# Mutating a minibinder against a molybdopterin synthase subunit

The target is the bacterial molybdopterin synthase sulfur carrier subunit.

Target sequence: MTVLYFANARRITGFSEEEIPATEPLSISAFWEQLVQRHPDLASLRSSSRLARNNDFLTSSAHIEPTDEIAVIPPVSGG

Starting minibinder: QNLTKKQQKTLAKLLLKQFKDNKDEVLEIIKNGGIESLAEKYEDPDVQNLVGLMKDMSDKKIEKAIKEIMSQ

Computed backbone of the complex, before any changes:
């Protein structure tokens, strides 16, 4: 799956975009667990960030497919 | 923070998807008062955050990206 990092997520990871291997569909929770394993400092952004799948914001019950493009969008207005 | 071309397109698409039947109105608002005018008019938290991410893009880049998406 392709992950796009915005704002503080980009600063933490050092990537604008990263390819992360996935072989099965992921829950939102499982997706975040994989991101945090790869980039531990993303844990601080998990509760405040929105996820978008293929240019649509995800609901909390959505699943992520191995071929999806996922945007990690932290808040920026809360300074 | 410099956004890649893909990141710019992703933000523009997400923004427009917030305004299903009002896309032409959104473009006019941006042309008249810049991207921050949307945050003043619309209280939606997703719109607020997208505007915050896009406000460092030039107004011309934002308008071009939106026009390109709307022409598809």
């Amino acid at each position: 799956m392709t992950v796009l990092y915005f704002a503080n997520a980009r600063r933490i990871t050092g990537f604008s975009e990263e390819e992360i291997p996935a072989t099965e569909p992921l829950s939102i929770s499982a997706f975040w667990e994989q991101l945090v394993q790869r980039h531990p400092d993303l844990a601080s952004l998990r509760s405040s960030s929105r996820l978008a799948r293929n240019n649509d914001f995800l609901t909390s019950s959505a699943h992520i497919e191995p071929t999806d493009e996922i945007a990690v969008i932290p808040p920026v207005s809360g300074g | 923070q410099n956004l890649t071309k893909k990141q710019q397109k992703t933000l523009a698409k997400l923004l427009l998807k917030q305004f299903k039947d009002n896309k032409d109105e959104v473009l006019e608002i941006i042309k008249n008062g810049g991207i921050e005018s949307l945050a003043e008019k619309y209280e939606d938290p997703d719109v607020q955050n997208l505007v915050g991410l896009m406000k460092d893009m030039s107004d011309k880049k934002i308008e071009k990206a939106i026009k390109e998406i709307m022409s598809q």

All structures and binding effects described here are computed, and none is measured.

## K to L at position 17, L to Y at 50, L to Q at 53

In the starting binder, K17 forms a salt bridge with target D56, L50 rests against target F57, and L53 meets target V76. Predicted affinity is far lower for this variant.

L17 touches D56 and F57 but cannot pair charges. Y50 stays on F57, while Q53 adds a hydrogen bond to the backbone of target P74. Contacts also disappear at the binder's N-terminal end, suggesting that the changes together unsettle its fit.

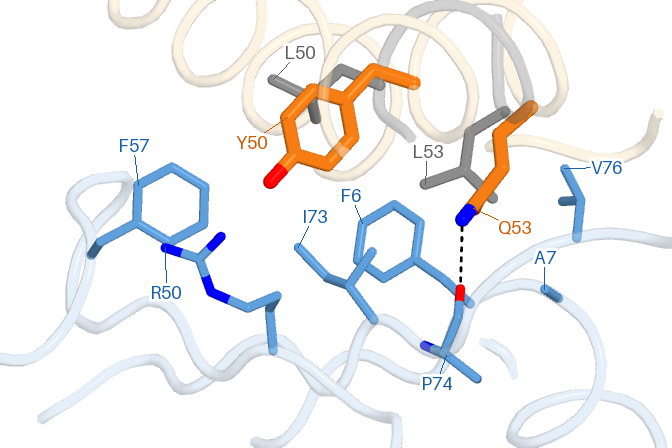
L to Q at position 53 and L to Y at 50 near target F57, P74 and V76, with old side chains gray, new ones orange and target residues blue. Throughout, dashed lines are the polar contacts of just the one model drawn; a bond that most other predictions lack is treated as absent in the text.

## L to A at position 14, N to T at 49, L to F at 53

Binder L14 nestles among target A52, N55, D56 and F57. N49 hydrogen-bonds to the target backbone at P74 and V76, beside L53's contact with V76. The calculation disfavors this combination.

F53 extends to target F6, A7 and I73, but A14 and T49 only graze the surface. The shorter side chains probably give up more than the new ring supplies.

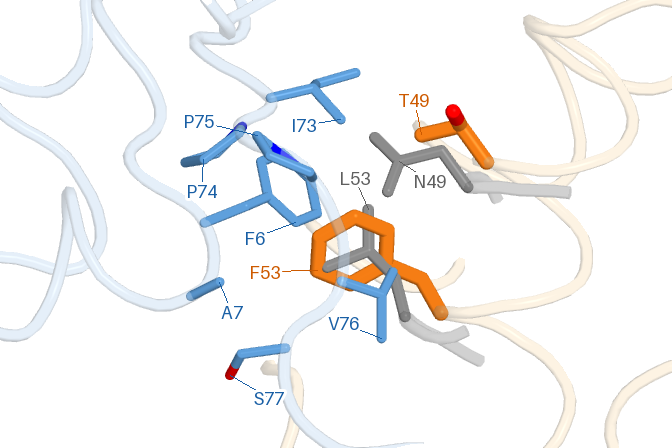
L to F at position 53 and N to T at 49, with target F6, I73, P74 and V76.

## T to S at position 4, L to M at 11

The binder's T4 sits in a loop, brushing target S16, and L11 leans on target F6 from helix 1. The pair is expected to reduce affinity.

S4 still brushes S16, and M11 reaches I73 as well as F6. These contacts do not explain the decline, though flexible methionine may fit less snugly than leucine.

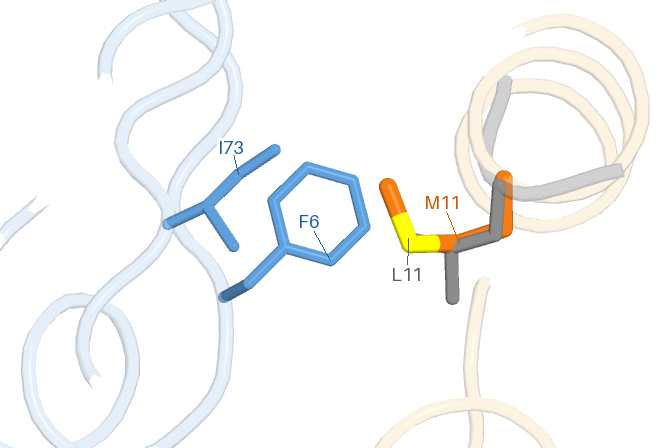
L to M at position 11, beside target F6 and I73.

## T to V at position 10, Q to K at 18, G to L at 52

Binder T10 lies against target L4 and F6, Q18 meets F57, and G52 hardly reaches V76. These mutations are predicted to boost binding, and the variant becomes the parent sequence.

V10 keeps the same neighbors while trading a hydroxyl for a methyl, which plausibly suits that greasy patch. L52 settles against V76, and binder K17 gains a hydrogen bond to the backbone of target N55. K18 keeps F57 but brings positive charge near target R50. No single mutation can take the credit.

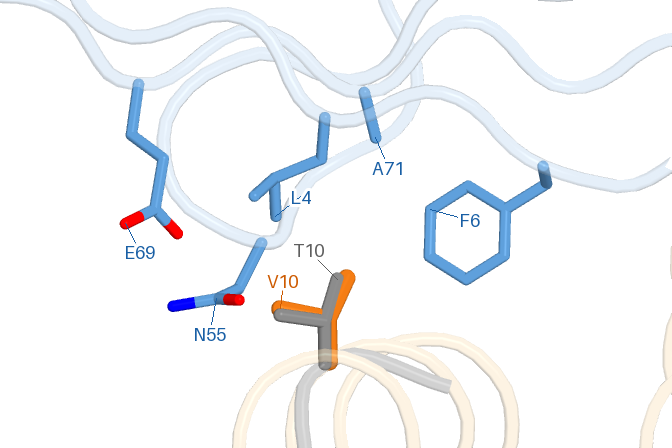
T to V at position 10, with target L4 and F6.

## N to K at position 22, A to I at 65

Neither the binder's loop residue N22 nor A65 in helix 5 has a lasting contact with the target. Predicted affinity is higher, so both mutations join the parent sequence.

The replacements also stay off the interface, and binder K17 loses its hydrogen bond to N55. The contacts leave this gain unexplained; an effect on the binder's own fold is possible.

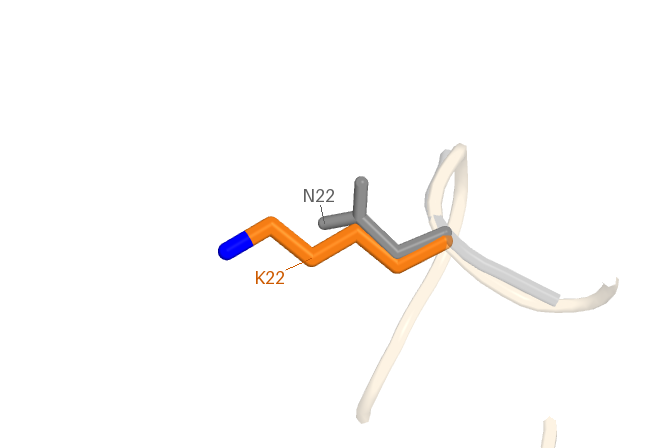
N to K at position 22, with no target residue close enough to draw.

## D to Y at position 46, L to F at 50

In the binder's helix 4, D46 pairs with target R50, and both D46 and L50 touch target F57. This variant is strongly disfavored by the calculation.

Y46 lies against R50 without a salt bridge. F50 retains F57, but Y46 and binder K18 lose it. Removing the charge pair and crowding the site with rings could both contribute.

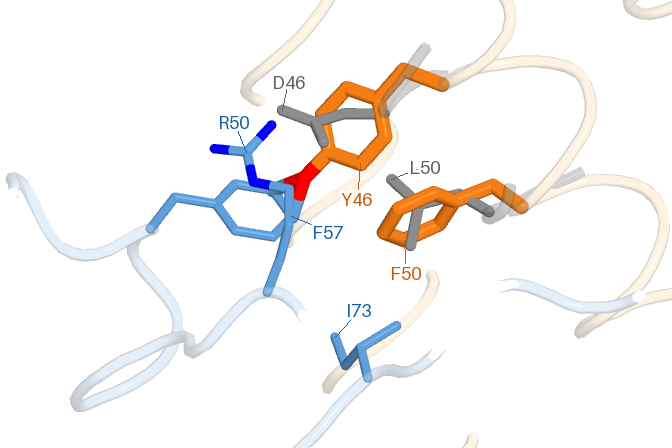
D to Y at position 46 and L to F at 50, around target R50 and F57.

## E to P at position 43, D to S at 59

Binder E43, in a loop, and D59, in helix 5, make no persistent target contact. Predicted affinity is essentially unchanged, and the parent sequence stays.

P43 and S59 remain uninvolved, so these acidic side chains appear dispensable.

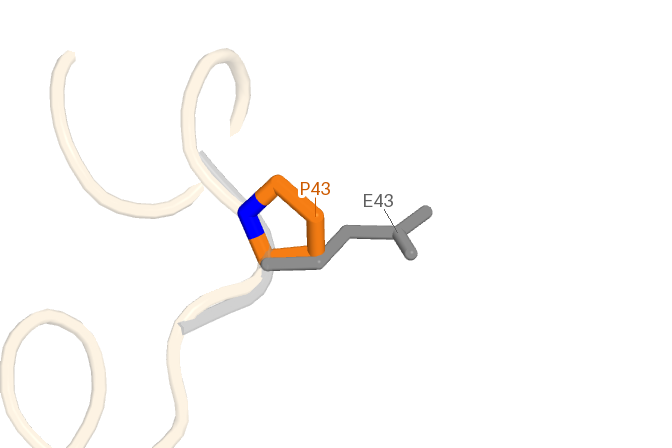
E to P at position 43, with no target residue nearby.

## K to R at position 17, L to M at 52

The parent's K17 supplies the salt bridge to target D56, while L52 touches target V76. The calculation has no real preference here, and neither mutation is kept.

R17 preserves the bridge and M52 the hydrophobic contact, which likely explains the tolerance.

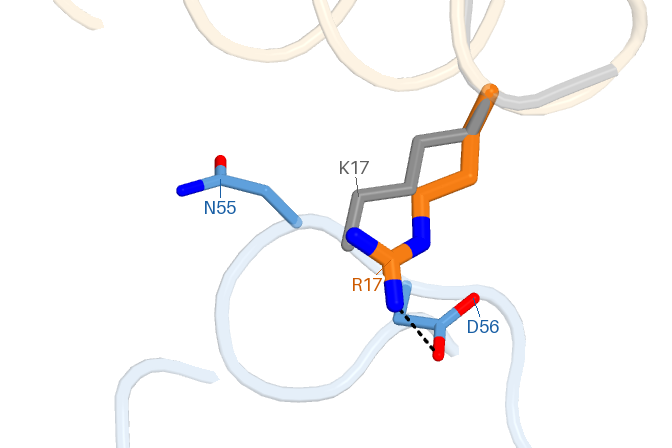
K to R at position 17, next to target N55 and D56.

## N to Y at position 2, L to Y at 14, D to I at 46

Binder N2 skims target R10 and S16, L14 fills the site between A52 and F57, and D46 pairs with target R50. The trio is predicted to diminish binding sharply.

Y2 contacts R10. Y14 hydrogen-bonds to the backbone of A52 and reaches A71 and I73, but leaves D56 and F57. I46 keeps its neighbors without the salt bridge, and binder V10 loses F6. The new contacts apparently cannot replace the original fit.

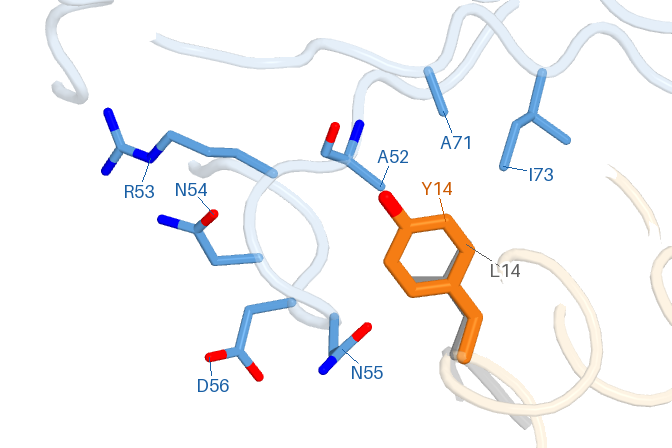
L to Y at position 14, among target A52, N55, A71 and I73.

## Q to R at position 7, L to R at 50, L to A at 52

The parent's Q7 hydrogen-bonds to the backbone of target Y5 and S16 and touches F6. L50 and L52 meet target F57 and V76, respectively. A large reduction in affinity is expected.

R7 keeps only the Y5 hydrogen bond and approaches the positively charged target R10. The binder's new R50 and A52 retain their partners, but K18 and D46 lose F57. Charge repulsion and disturbed packing around F57 are plausible causes.

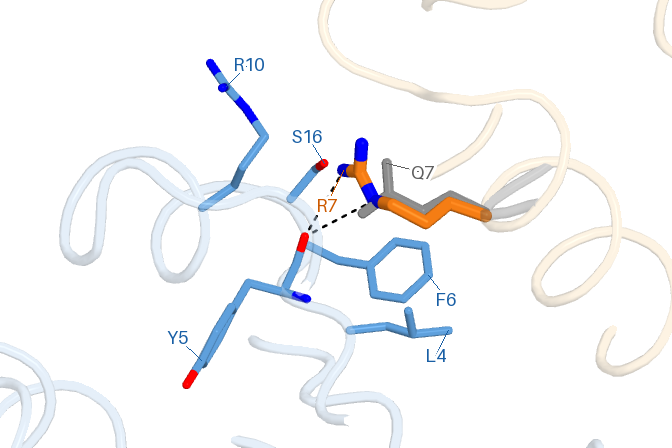
Q to R at position 7, with target Y5, F6, R10 and S16.

## I to V at position 30, M to I at 70

Binder I30 and M70 belong to helices 2 and 5, and neither engages the target steadily. The calculation rates this variant about level with the parent sequence, which is retained.

V30 and I70 add no contacts, and the fold seems to accommodate these conservative swaps.

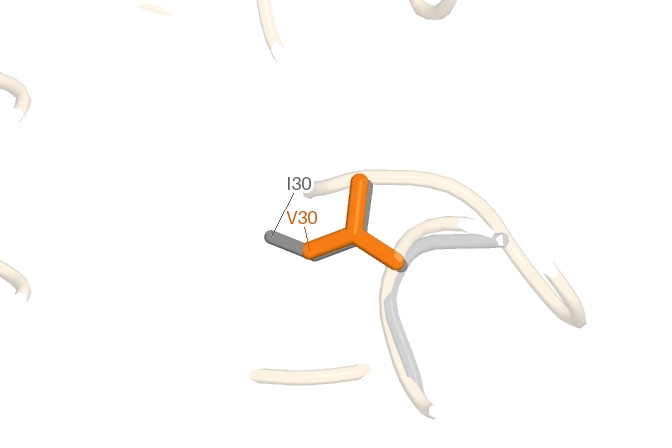
I to V at position 30, away from any target residue.

## G to K at position 33, K to S at 64

The binder's G33 and K64 also lack stable target contacts. Predicted binding holds about steady, so the parent sequence continues.

Neither replacement engages the target, and relocating a positive charge here appears to matter little.

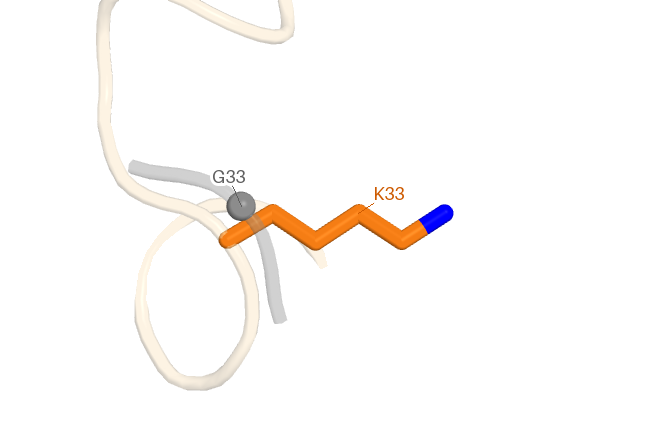
G to K at position 33, with no target residue in drawing range.

## T to I at position 4, L to A at 53

Binder T4 only grazes target S16, whereas L53 sits against target V76. Predicted affinity is much lower with this pair.

I4 brushes target E17. A53 loses V76 and scarcely reaches F6 and A7. The missing hydrophobic bulk is the likelier cause, although position 4 could contribute.

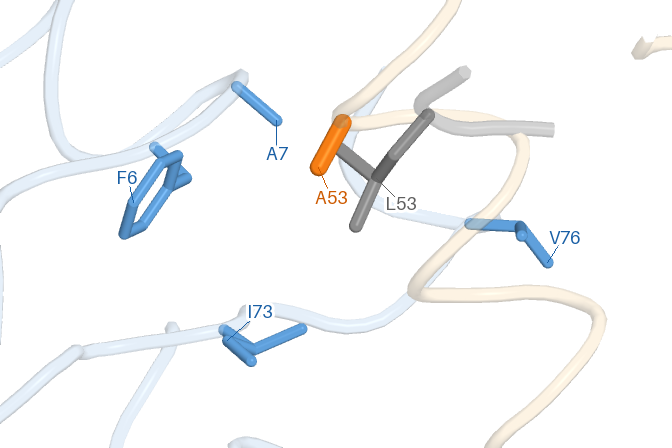
L to A at position 53, with target F6, A7 and V76.

## G to K at position 33, K to E at 60, E to S at 68

None of the parent's G33, K60 and E68 holds a target contact. Little change in affinity is expected, and the mutations are left behind.

The new residues stay clear too, probably explaining why even a charge reversal is tolerated.

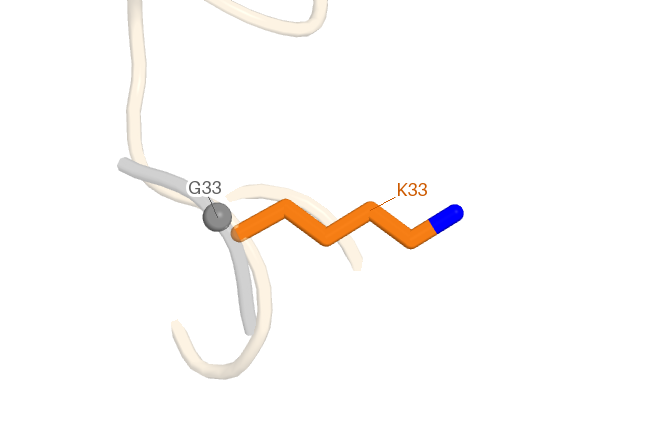
G to K at position 33, without neighboring target residues.

## L to Y at position 14, L to V at 50

Both binder leucines touch target F57, with L14 also meeting A52, N55 and D56. The calculation heavily disfavors the variant.

Y14 keeps only F57, V50 loses steady contact altogether, and binder K18 leaves F57. One side chain may be too large and the other too short.

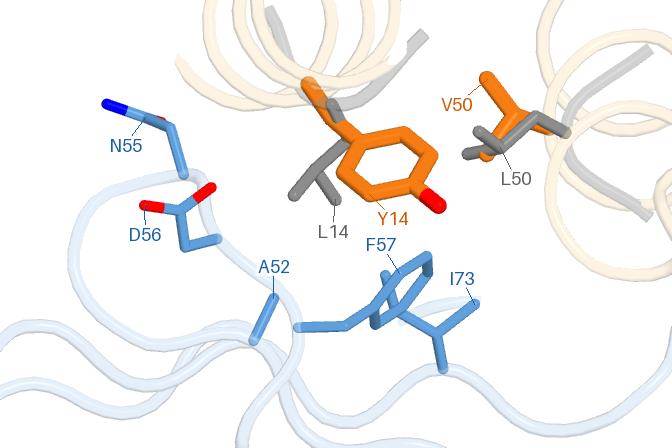
L to Y at position 14 and L to V at 50, around target A52, N55 and F57.

## Q to S at position 1, K to P at 20, L to G at 52

Binder loop residues Q1 and K20 have no regular target partner, while L52 rests on V76. Predicted affinity stays about the same, as the parent sequence is carried on.

S1 and P20 make no steady contacts, and G52 hardly reaches V76. Leucine at 52 therefore seems optional, hinting that its arrival alongside V10 and K18 contributed little.

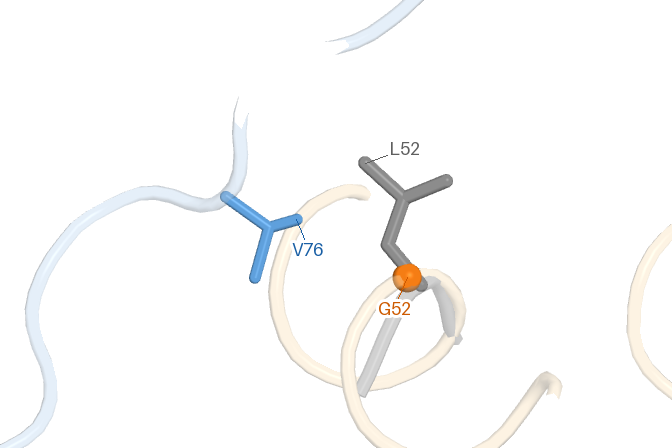
L to G at position 52, beside target V76.

## K to R at position 13, N to H at 49

The parent's K13 contacts target N55. N49 touches P75 and hydrogen-bonds to the backbone of P74 and V76. These mutations are predicted to diminish binding.

R13 keeps N55. H49 touches I73 and V76 but holds only the P74 hydrogen bond, so asparagine's amide may better match this stretch of backbone.

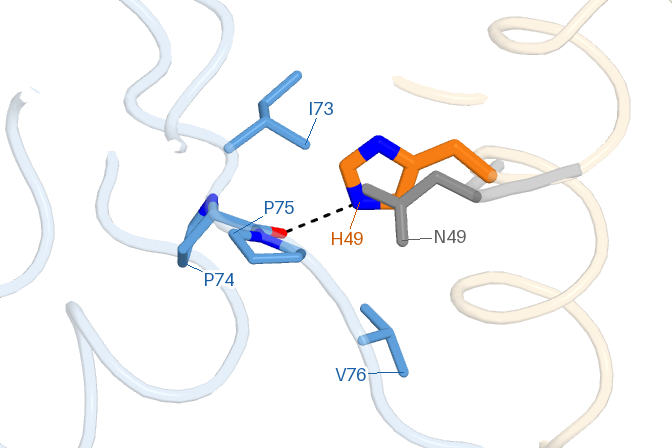
N to H at position 49, along target I73, P74 and V76.

## The final design

The best design carries T to V at position 10, Q to K at 18, N to K at 22, G to L at 52 and A to I at 65. Its predicted affinity is far higher than the starting binder's, and its interface is confidently modelled.

Final sequence: QNLTKKQQKVLAKLLLKKFKDKKDEVLEIIKNGGIESLAEKYEDPDVQNLVLLMKDMSDKKIEKIIKEIMSQ

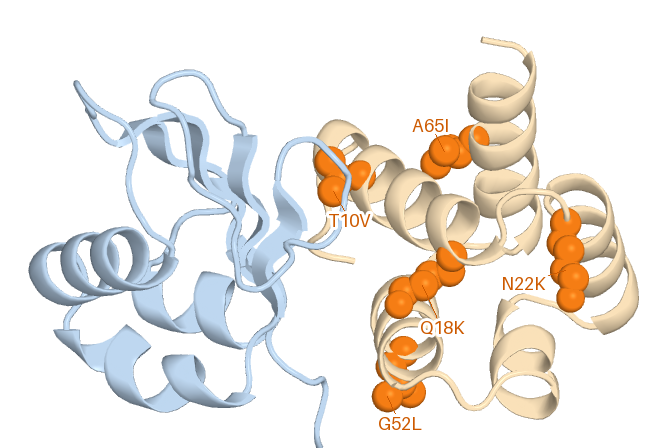
The final complex, with the target pale blue, the binder pale orange and side chains that differ from the start as orange spheres.

## What this target wants

The predictions favor a closely fitted hydrophobic face on binder helices 1 and 4: V10 and L11 against target F6, L14 and L50 around F57, and L53 against V76. Among polar residues, they favor binder Q7 and N49 for backbone hydrogen bonds, D46 opposite target R50, and lysine or arginine at 17 opposite D56.

They disfavor variants that resize leucine 14, 50 or 53, remove those salt bridges, or place positive charge near target R10. Because mutations always came in groups, each preference is an inference. Position 52 and most tested sites off the interface look permissive, while K22 and I65 are favored as a pair for reasons the contacts do not reveal.